# Designing a minibinder against a peptidase M15A domain

The target is the peptidase M15A C-terminal domain-containing protein from Ignavibacteria.

Target sequence: MRLTANFYLSEFTTSQVAERNGFRNEPNEKQIENLRLLCVNVLQPLREIISVPIIISSGFRSFVVNAAVGGRFNSQHLEGKAVDFTLPGMNLKEVFELIPKHFSFDQLIYEFEKWIHVSWNGEKNRNELLIAKKVYGVTKYERV

Starting binder sequence: MSRSDRLMREFAEYFEFYYRLLAEMASNGDISEDEATDLIQLMQVIIRLYVRARRSDDDDDDDDDDDDRDDDDDRP

Folding the sequences together gives this model.
């Protein structure tokens, strides 16, 4: 299923942890629509600005997939409202700083200098900008 | 597929049911919200340990850096 010009549903539902362990990772119609809204309002326009592929490392998570990756029991990934992505060949921090200049979002997080987490919640968007770091093995979130 | 793999996949299929059951019990006052959270987290640990044990049996075992993606907490 094609969600937008550059994004297909399978990019958000493919999970190596699900495949290795035989776990189901299939969104319902509402969760698919949430992914489409995230694509329409953030990912597709961002893709057009940066002109490089956006690699989805984690999108929709079923409850068991979320558990397997250590996600929070109320994670926005469970509702198709969040994605984690990387940008091979680009400075990830610079794109993290670019996104707030062009887009609204619920949360935008630069996580461990390794990926960007972005979420969309429509009228309930918080526009919350965070950096996640490990400090003595504990995750700390800093507002930007 | 081993017998333990089949049992774990059956547990995984019921995970959403148990999650919803615990949330309903907390909503009704049958258990506290803290108790429901602890039980859900216990169920999550079972899944995570199973997944880690299978990864160690396969290949590049070591590096558990990506297993710490529990950083989505506090952000629904």
């Amino acid at each position: 299923m094609r969600l937008t010009a550059n994004f297909y549903l399978s990019e958000f539902t493919t999970s190596q942890v699900a495949e290795r362990n035989g776990f189901r990772n299939e969104p319902n119609e509402k969760q698919i629509e949430n992914l489409r809204l995230l694509c329409v309002n953030v990912l597709q326009p961002l893709r057009e600005i940066i002109s490089v592929p956006i690699i989805i490392s984690s999108g929709f998570r079923s409850f068991v997939v979320n558990a397997a990756v250590g996600g929070r029991f109320n994670s926005q990934h469970l509702e198709g409202k969040a994605v984690d992505f990387t940008l091979p060949g680009m400075n990830l921090k610079e794109v993290f700083e670019l996104i707030p200049k062009h887009f609204s979002f619920d949360q935008l997080i630069y996580e461990f200098e390794k990926w960007i987490h972005v979420s969309w919640n429509g009228e309930k968007n918080r526009n919350e900008l965070l950096i996640a770091k490990k400090v003595y093995g504990v995750t700390k979130y800093e507002r930007v | 597929m081993s017998r333990s793999d089949r049992l774990m996949r059956e547990f995984a299929e019921y995970f959403e049911f148990y999650y919803r059951l615990l949330a309903e019990m907390a909503s009704n006052g049958d258990i506290s919200e803290d108790e429901a959270t602890d039980l859900i987290q216990l169920m999550q640990v079972i899944i995570r340990l199973y997944v880690r044990a299978r990864r160690s049996d396969d290949d590049d075992d070591d590096d558990d850096d990506d297993d710490d993606r529990d950083d989505d907490d506090d952000r629904p």

All structures and binding outcomes here are computed predictions, not measurements.

1. The p.Tyr50Phe variant is predicted to engage the target far more strongly than the template (the best design so far, here the starting binder). Tyr50, in binder helix 2, only grazes target Asn21 and Phe23, and Phe50 makes no steady contact, so the benefit of removing the hydroxyl is probably indirect. The binder repositions: its Met8 gains packing on target Phe23 and its Glu16 on Ser62, while its Arg9 nears the like-charged Arg24. Binder Phe15, Tyr19 and Ile47 lose target Ala67, Phe73 and Phe23, respectively. This variant becomes the template.

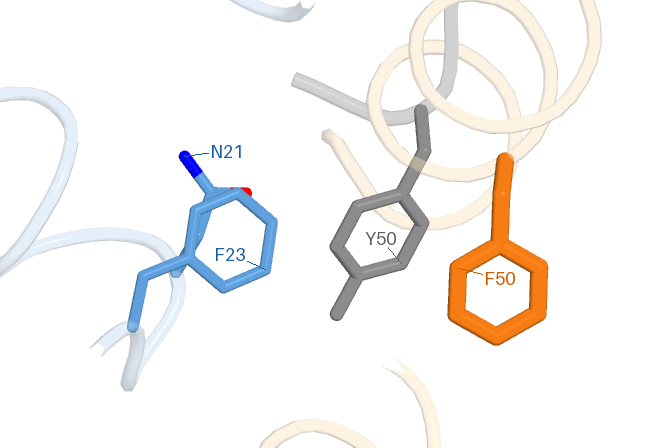
Binder p.Tyr50Phe beside target Asn21 and Phe23, with the old side chain gray, the new one orange and target residues blue. The close-ups each come from a single predicted structure, whose polar contacts are dashed; a bond that most other predictions lack is treated as absent in the text.

2. The edits are p.Gln44Asn and p.Asp72Glu, and the predicted hold is much looser. In the template, helix 2 residue Gln44 lies against target Phe63, Ala67 and Phe73 and hydrogen-bonds to the Gly71 backbone. Asp72, in the binder's acidic tail, makes a backbone hydrogen bond with target Tyr141. The variant cannot be placed reliably, but asparagine, one carbon shorter, may fall short of Gln44's partners. Both edits are dropped.

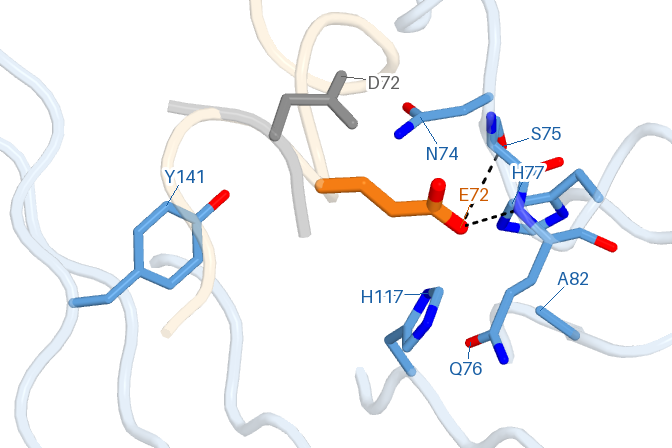
Binder p.Asp72Glu with target Asn74, Ser75, His77 and Tyr141.

3. Together, p.Tyr19Lys and p.Gln44Lys are expected to weaken binding greatly. Tyr19, in helix 1, shares target Phe63 with Gln44. The variant's position is uncertain, though two positive charges plausibly suit this largely nonpolar patch poorly. The template stays.

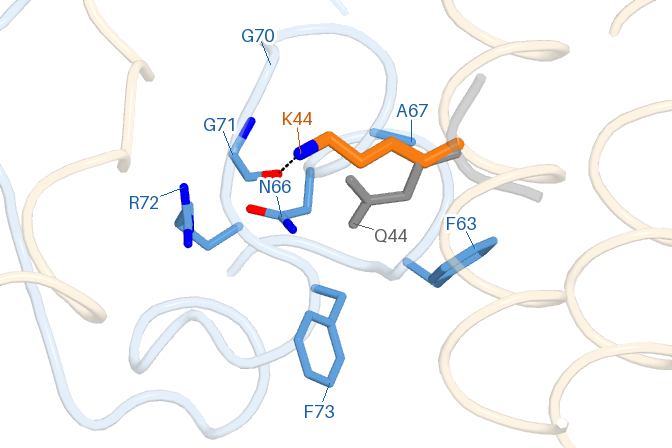
Binder p.Gln44Lys with target Phe63, Ala67, Gly71 and Phe73.

4. For predicted binding, p.Asp61Ile, p.Asp72Glu and p.Asp73Asn are jointly inconsequential. The pose moves, and the tail gives up Asp61's salt bridge to target Arg20 and the backbone hydrogen bonds from Asp71 and Asp72 to target Tyr141. Asn73 only brushes target Asn74. These tail contacts seem dispensable, and the tolerance of Glu72 points toward Asn44 as the problem in trial 2. Nothing is carried forward.

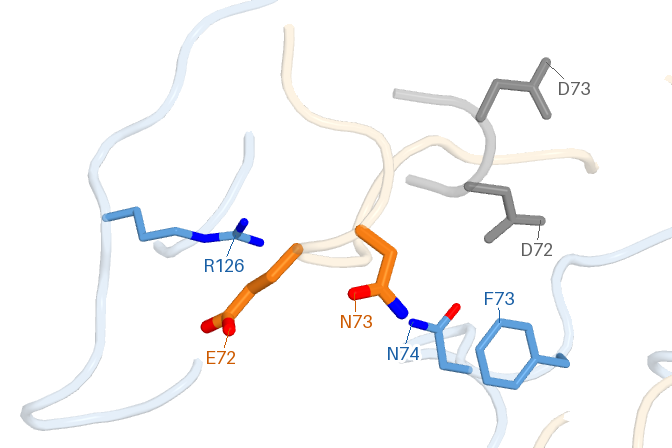
Binder p.Asp72Glu and p.Asp73Asn with target Phe73, Asn74 and Arg126, the old binder laid onto the new pose.

5. Judged against the template, the variant with p.Glu13Gln and p.Asp67Glu has a looser predicted hold. Glu13, in helix 1, rests against target Arg24, which neutral Gln13 scarcely reaches, perhaps because the charge attraction is gone. Tail residue 67 trades faint contacts with target Val69 and Gly70 for one with Trp115, and binder Asp71 loses its bond to target Tyr141. The pair is discarded.

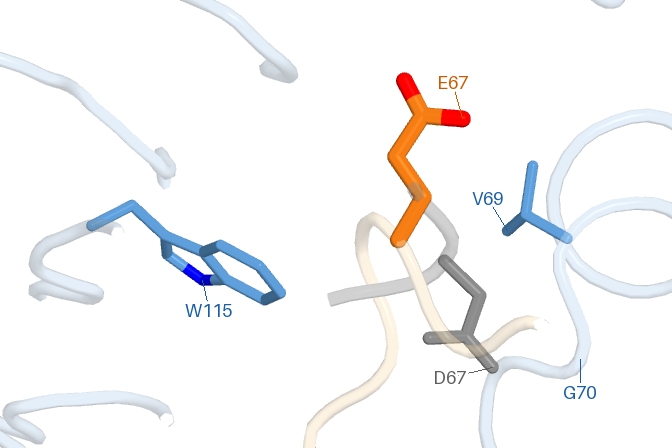
Binder p.Asp67Glu with target Val69, Gly70 and Trp115.

6. On its own, p.Asp67Glu leaves the modelled complex about as stable as before. Glu67 hydrogen-bonds to target Ser15 and packs against Val69, and binder Asp72 meets target Ser75, all without evident benefit. This suggests that Gln13 caused the loss in trial 5. The template is unchanged.

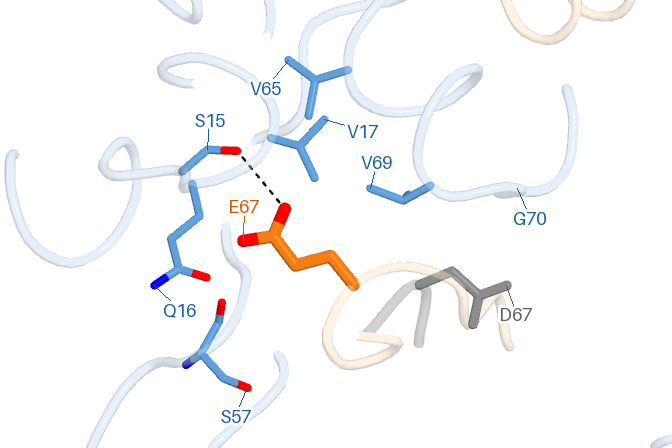
Binder p.Asp67Glu with target Ser15, Val69 and Gly70.

7. The variant with p.Ile40Val, p.Arg69Thr and p.Arg75Tyr is predicted to engage the target far less strongly. Val40, in helix 2, still touches target Phe63 but offers less nonpolar surface. In the tail, Thr69 loses the packing on target Gly70, and Asp71 its bond to Tyr141. Binder Tyr75 gains a backbone hydrogen bond with target Gln107 and packs against Leu130 and Tyr141. These contacts do not clearly explain so large a loss, and the edits are dropped.

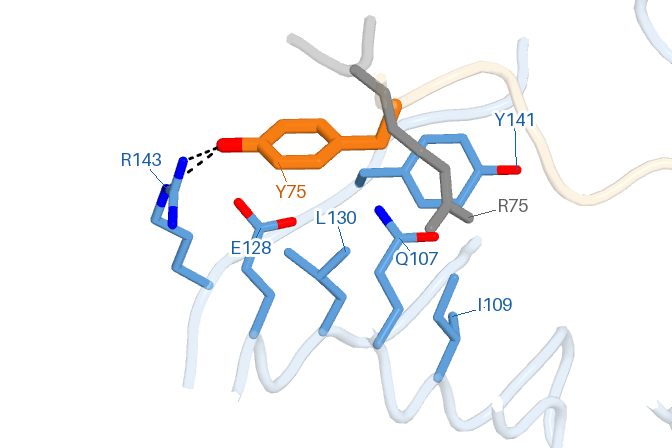
Binder p.Arg75Tyr with target Gln107, Leu130 and Tyr141.

8. With p.Ile47Trp and p.Asp72Gln, the computed hold is much looser. Ile47, in helix 2, fits against target Phe63, Val64 and Ala67, while Asp72 supplies the apparently dispensable bond to target Tyr141. No dependable pose emerges, but the bulky indole is the likelier cause, since it could crowd the helix off this surface. Neither edit is kept.

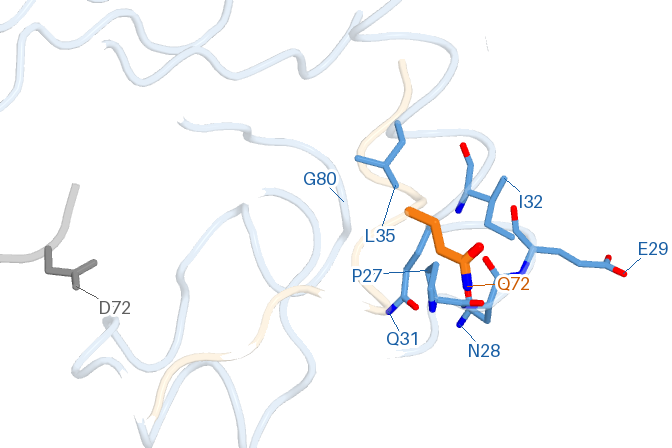
Binder p.Asp72Gln with target Asn28, Glu29 and Ile32, the variant laid onto the earlier design's pose.

9. The pair p.Tyr19His and p.Thr37Ala is expected to improve binding. His19 keeps a ring against target Phe63, and Ala37, in helix 2, stays against Phe73. Binder Ile40 now reaches target Phe73 too, and Gln44 adds a hydrogen bond to target Asn66, although Asp72 releases Tyr141. The smaller side chains may let helix 2 settle closer, but neither edit can be credited alone. This variant becomes the template.

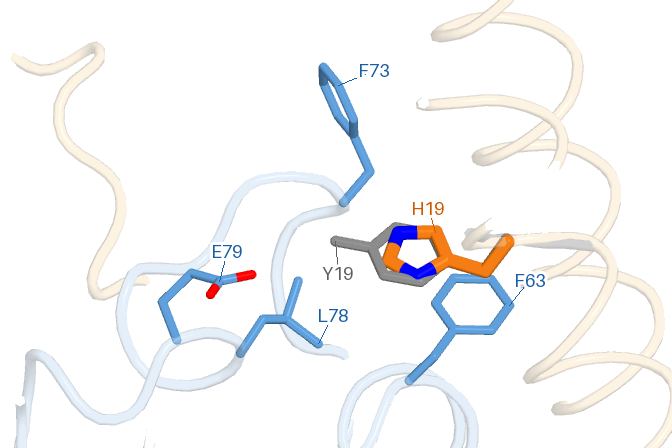
Binder p.Tyr19His with target Phe63 and Phe73.

10. The combination of p.Glu16Asp and p.Asp73Glu is harmful to predicted binding. Glu16, in helix 1, hydrogen-bonds to target Ser62 and to the backbone of Phe63 and Val64, packing against all three. Asp16 has the same charge but hardly touches them, so reach appears to matter. Tail residue 73 loses only faint contacts with target Gln107 and Arg126. The template stays.

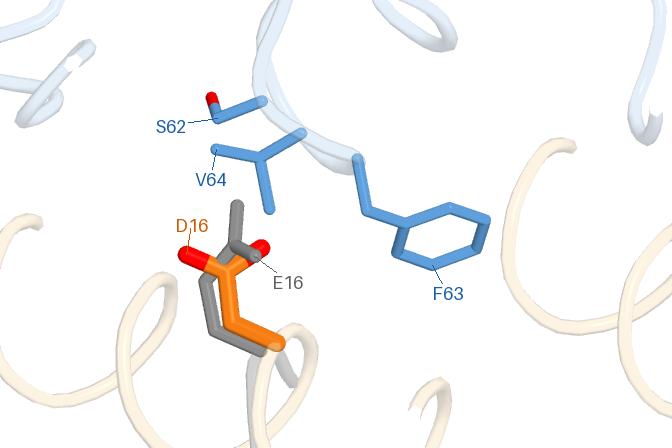
Binder p.Glu16Asp with target Ser62, Phe63 and Val64.

11. Compared with the template, the p.Glu13Asp variant's modelled hold is neither firmer nor looser. Glu13 forms a salt bridge with target Arg24 in this template, and Asp13 preserves it. Alongside trial 5, this suggests that charge matters more than length here. The edit is not adopted.

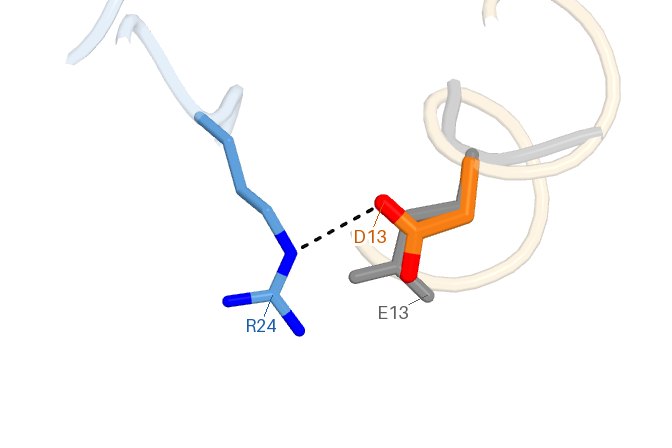
Binder p.Glu13Asp with target Arg24.

12. Combining p.His19Ile, p.Arg55Asp and p.Arg75Val greatly destabilizes the predicted complex. The edits remove the ring facing target Phe63, reverse a helix 2 charge near target Arg20, and shorten a tail residue resting on Tyr141. Relieving the repulsion with Arg20 looks sensible, but the variant has no trustworthy pose and the cause remains unresolved. All three are discarded.

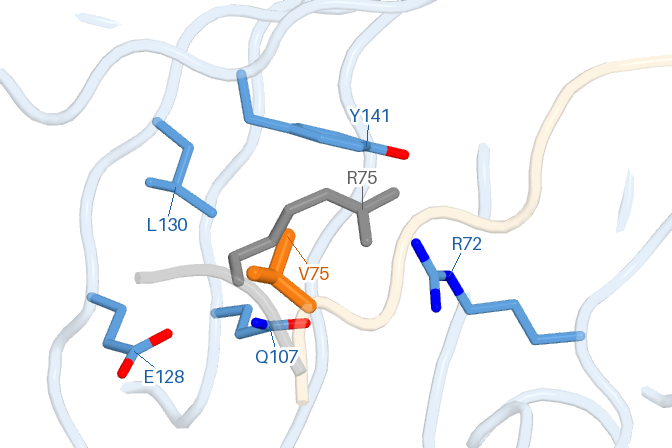
Binder p.Arg75Val with target Gln107, Leu130 and Tyr141.

13. The variant with p.Glu16Ala, p.Arg54Lys and p.Asp72Glu is predicted to engage the target far less strongly. Ala16 cannot make Glu16's side-chain hydrogen bonds, which is probably the main cost. Binder Phe15 also leaves target Phe63, and binder Arg48 loses its bond to the Ala67 backbone. New hydrogen bonds, from Lys54 in helix 2 to the target Arg20 backbone and between Glu72 and target Tyr141, do not compensate. The template stays.

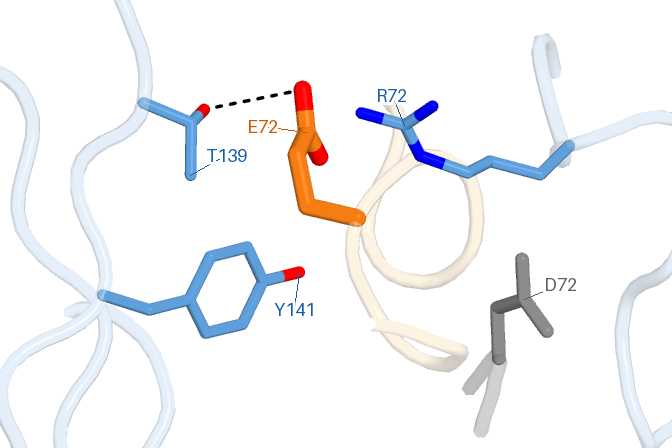
Binder p.Asp72Glu with target Arg72, Thr139 and Tyr141, the old binder laid onto the new pose.

14. The edits are p.Ala12Ile, p.Gln44Ala and p.Asp65Gly, and the predicted hold is looser. Ala44 forfeits the hydrogen bonds to target Asn66 and Gly71 and most of the packing. Ile12, in helix 1, keeps target Phe23 and Val64, but its bulk may disturb its neighbours: binder Met8 leaves Phe23, Glu13 loses its salt bridge, and Arg9 moves onto target residues 21 to 23. Tail residue 65 has no steady contact either way. The edits are dropped.

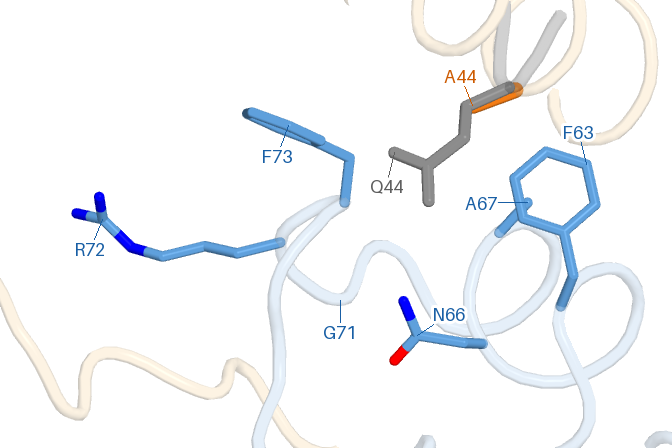
Binder p.Gln44Ala with target Phe63, Asn66, Ala67, Gly71 and Phe73.

15. Together, p.Phe15Met, p.Met43Leu and p.Asp67Glu are expected to improve binding. As the pose adjusts, helix 1 residue 15 moves from target Phe63 to Val64, and binder Glu16 loses its packing on target Ser62. Leu43, in helix 2, maintains contact with Phe63. Glu67 has no steady partner and made no difference in trial 6, so a better nonpolar fit from one or both helix edits is the likely explanation. All three enter the template.

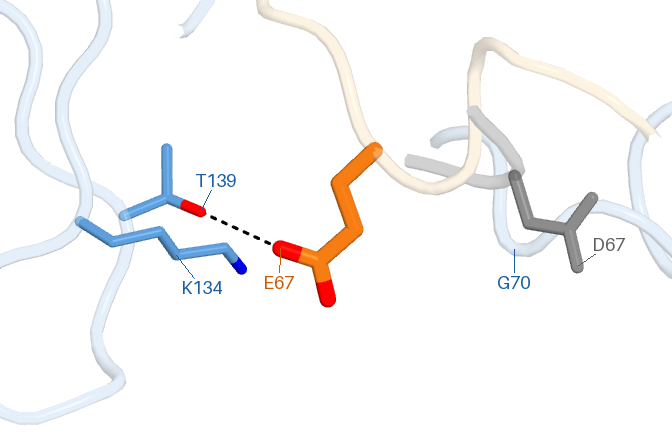
Binder p.Asp67Glu with target Gly70, Lys134 and Thr139, the old binder laid onto the new pose.

16. For computed binding, p.Ile40Leu and p.Asp66Pro are inconsequential. Leu40 covers target Phe63 and Phe73 as its isomer does, and tail residue 66 remains unengaged. A shift in pose restores binder Glu16's packing on target Ser62 without apparent gain. The template is unchanged.

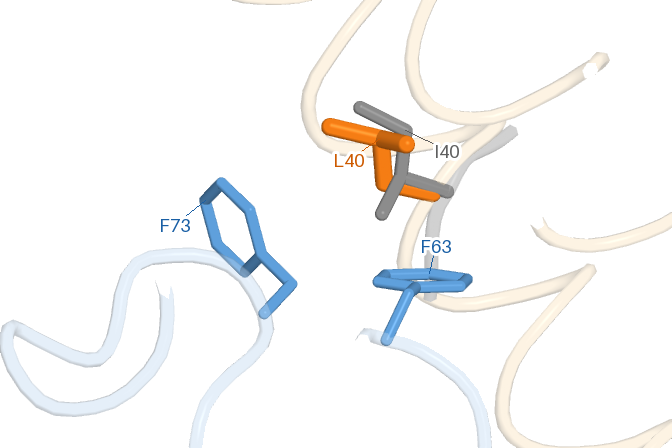
Binder p.Ile40Leu with target Phe63 and Phe73.

17. Against the template, the variant with p.Asp68Leu and p.Arg69Lys has an equally firm predicted hold. Asp68 only skims target Arg61, and Arg69 has no steady partner. In the altered pose both replacements just brush target Val69, probably too lightly to matter. Neither is kept.

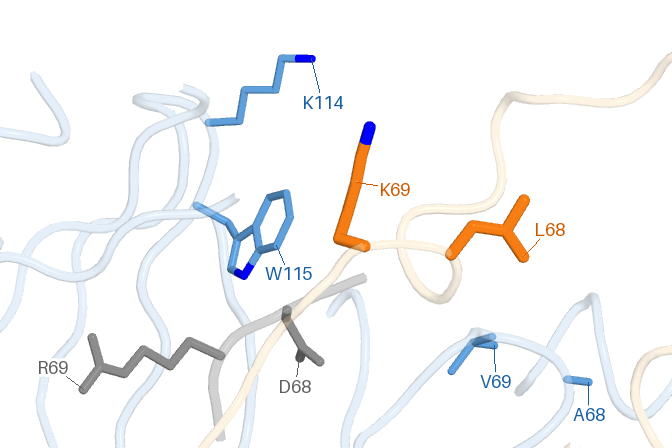
Binder p.Asp68Leu and p.Arg69Lys with target Val69, Lys114 and Trp115, the old binder laid onto the new pose.

18. The edit p.Asp74Glu leaves the modelled complex's stability essentially unchanged. The pose shifts and Glu74 meets target Arg72, where Asp74 had no lasting contact. A mobile tail may gain little from one extra touch. The template stays.

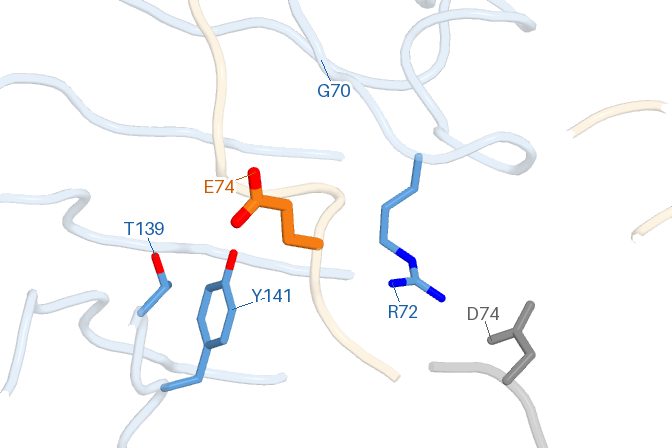
Binder p.Asp74Glu with target Arg72, Thr139 and Tyr141, the old binder laid onto the new pose.

19. The variant with p.Glu13Met and p.Glu16Ile is predicted to engage the target far less strongly. The binder shifts, Met13 loses the salt bridge to target Arg24, and Ile16 retains only packing on Val64. Nonpolar side chains apparently cannot replace these carboxylates, and both edits are dropped.

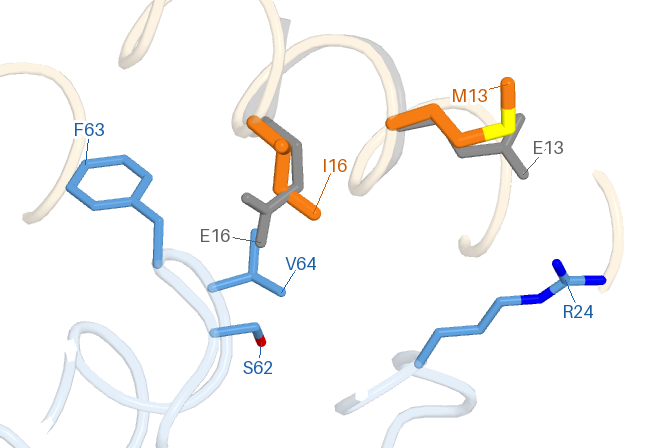
Binder p.Glu13Met and p.Glu16Ile with target Arg24, Ser62, Phe63 and Val64.

The best design comes from trial 15 and carries p.Phe15Met, p.Tyr19His, p.Thr37Ala, p.Met43Leu, p.Tyr50Phe and p.Asp67Glu. Its interface is modelled with confidence, and it is predicted to bind far better than the starting binder.

Final binder sequence: MSRSDRLMREFAEYMEFYHRLLAEMASNGDISEDEAADLIQLLQVIIRLFVRARRSDDDDDDDDDDEDRDDDDDRP

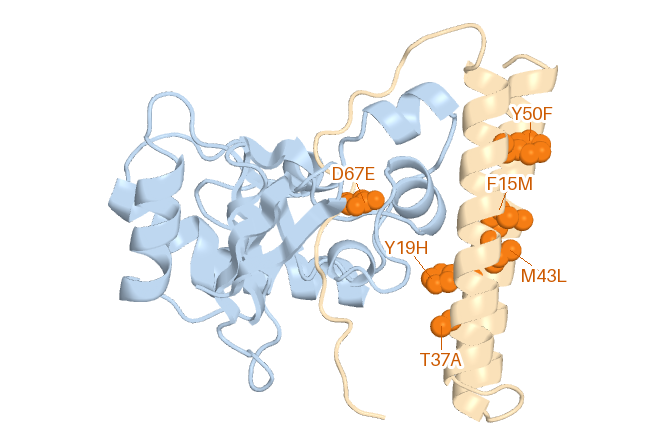
The final complex, with the target pale blue, the binder pale orange and side chains that differ from the start as orange spheres.

The predictions favor two helices covering target Phe23, Phe63, Val64, Ala67 and Phe73 with mostly nonpolar side chains of moderate size. On the binder, these are Met8, Ala12, Met15, His19, Ala37, isoleucine or leucine at 40, Leu43, Ile47 and Val51. Phenylalanine is preferred to tyrosine at 50, apparently for an indirect reason.

They also favor three polar anchors on the binder: either acidic residue at 13 for target Arg24, a full-length glutamate at 16 for target Ser62 and the adjoining backbone, and glutamine at 44 for target Asn66 and Gly71. Avoid neutralizing 13, shortening or neutralizing 16, and replacing 44. Tryptophan at 47 and lysine or isoleucine at 19 also look risky, though each appears only alongside other edits. Added contacts from the acidic tail bring no predicted gain in these trials.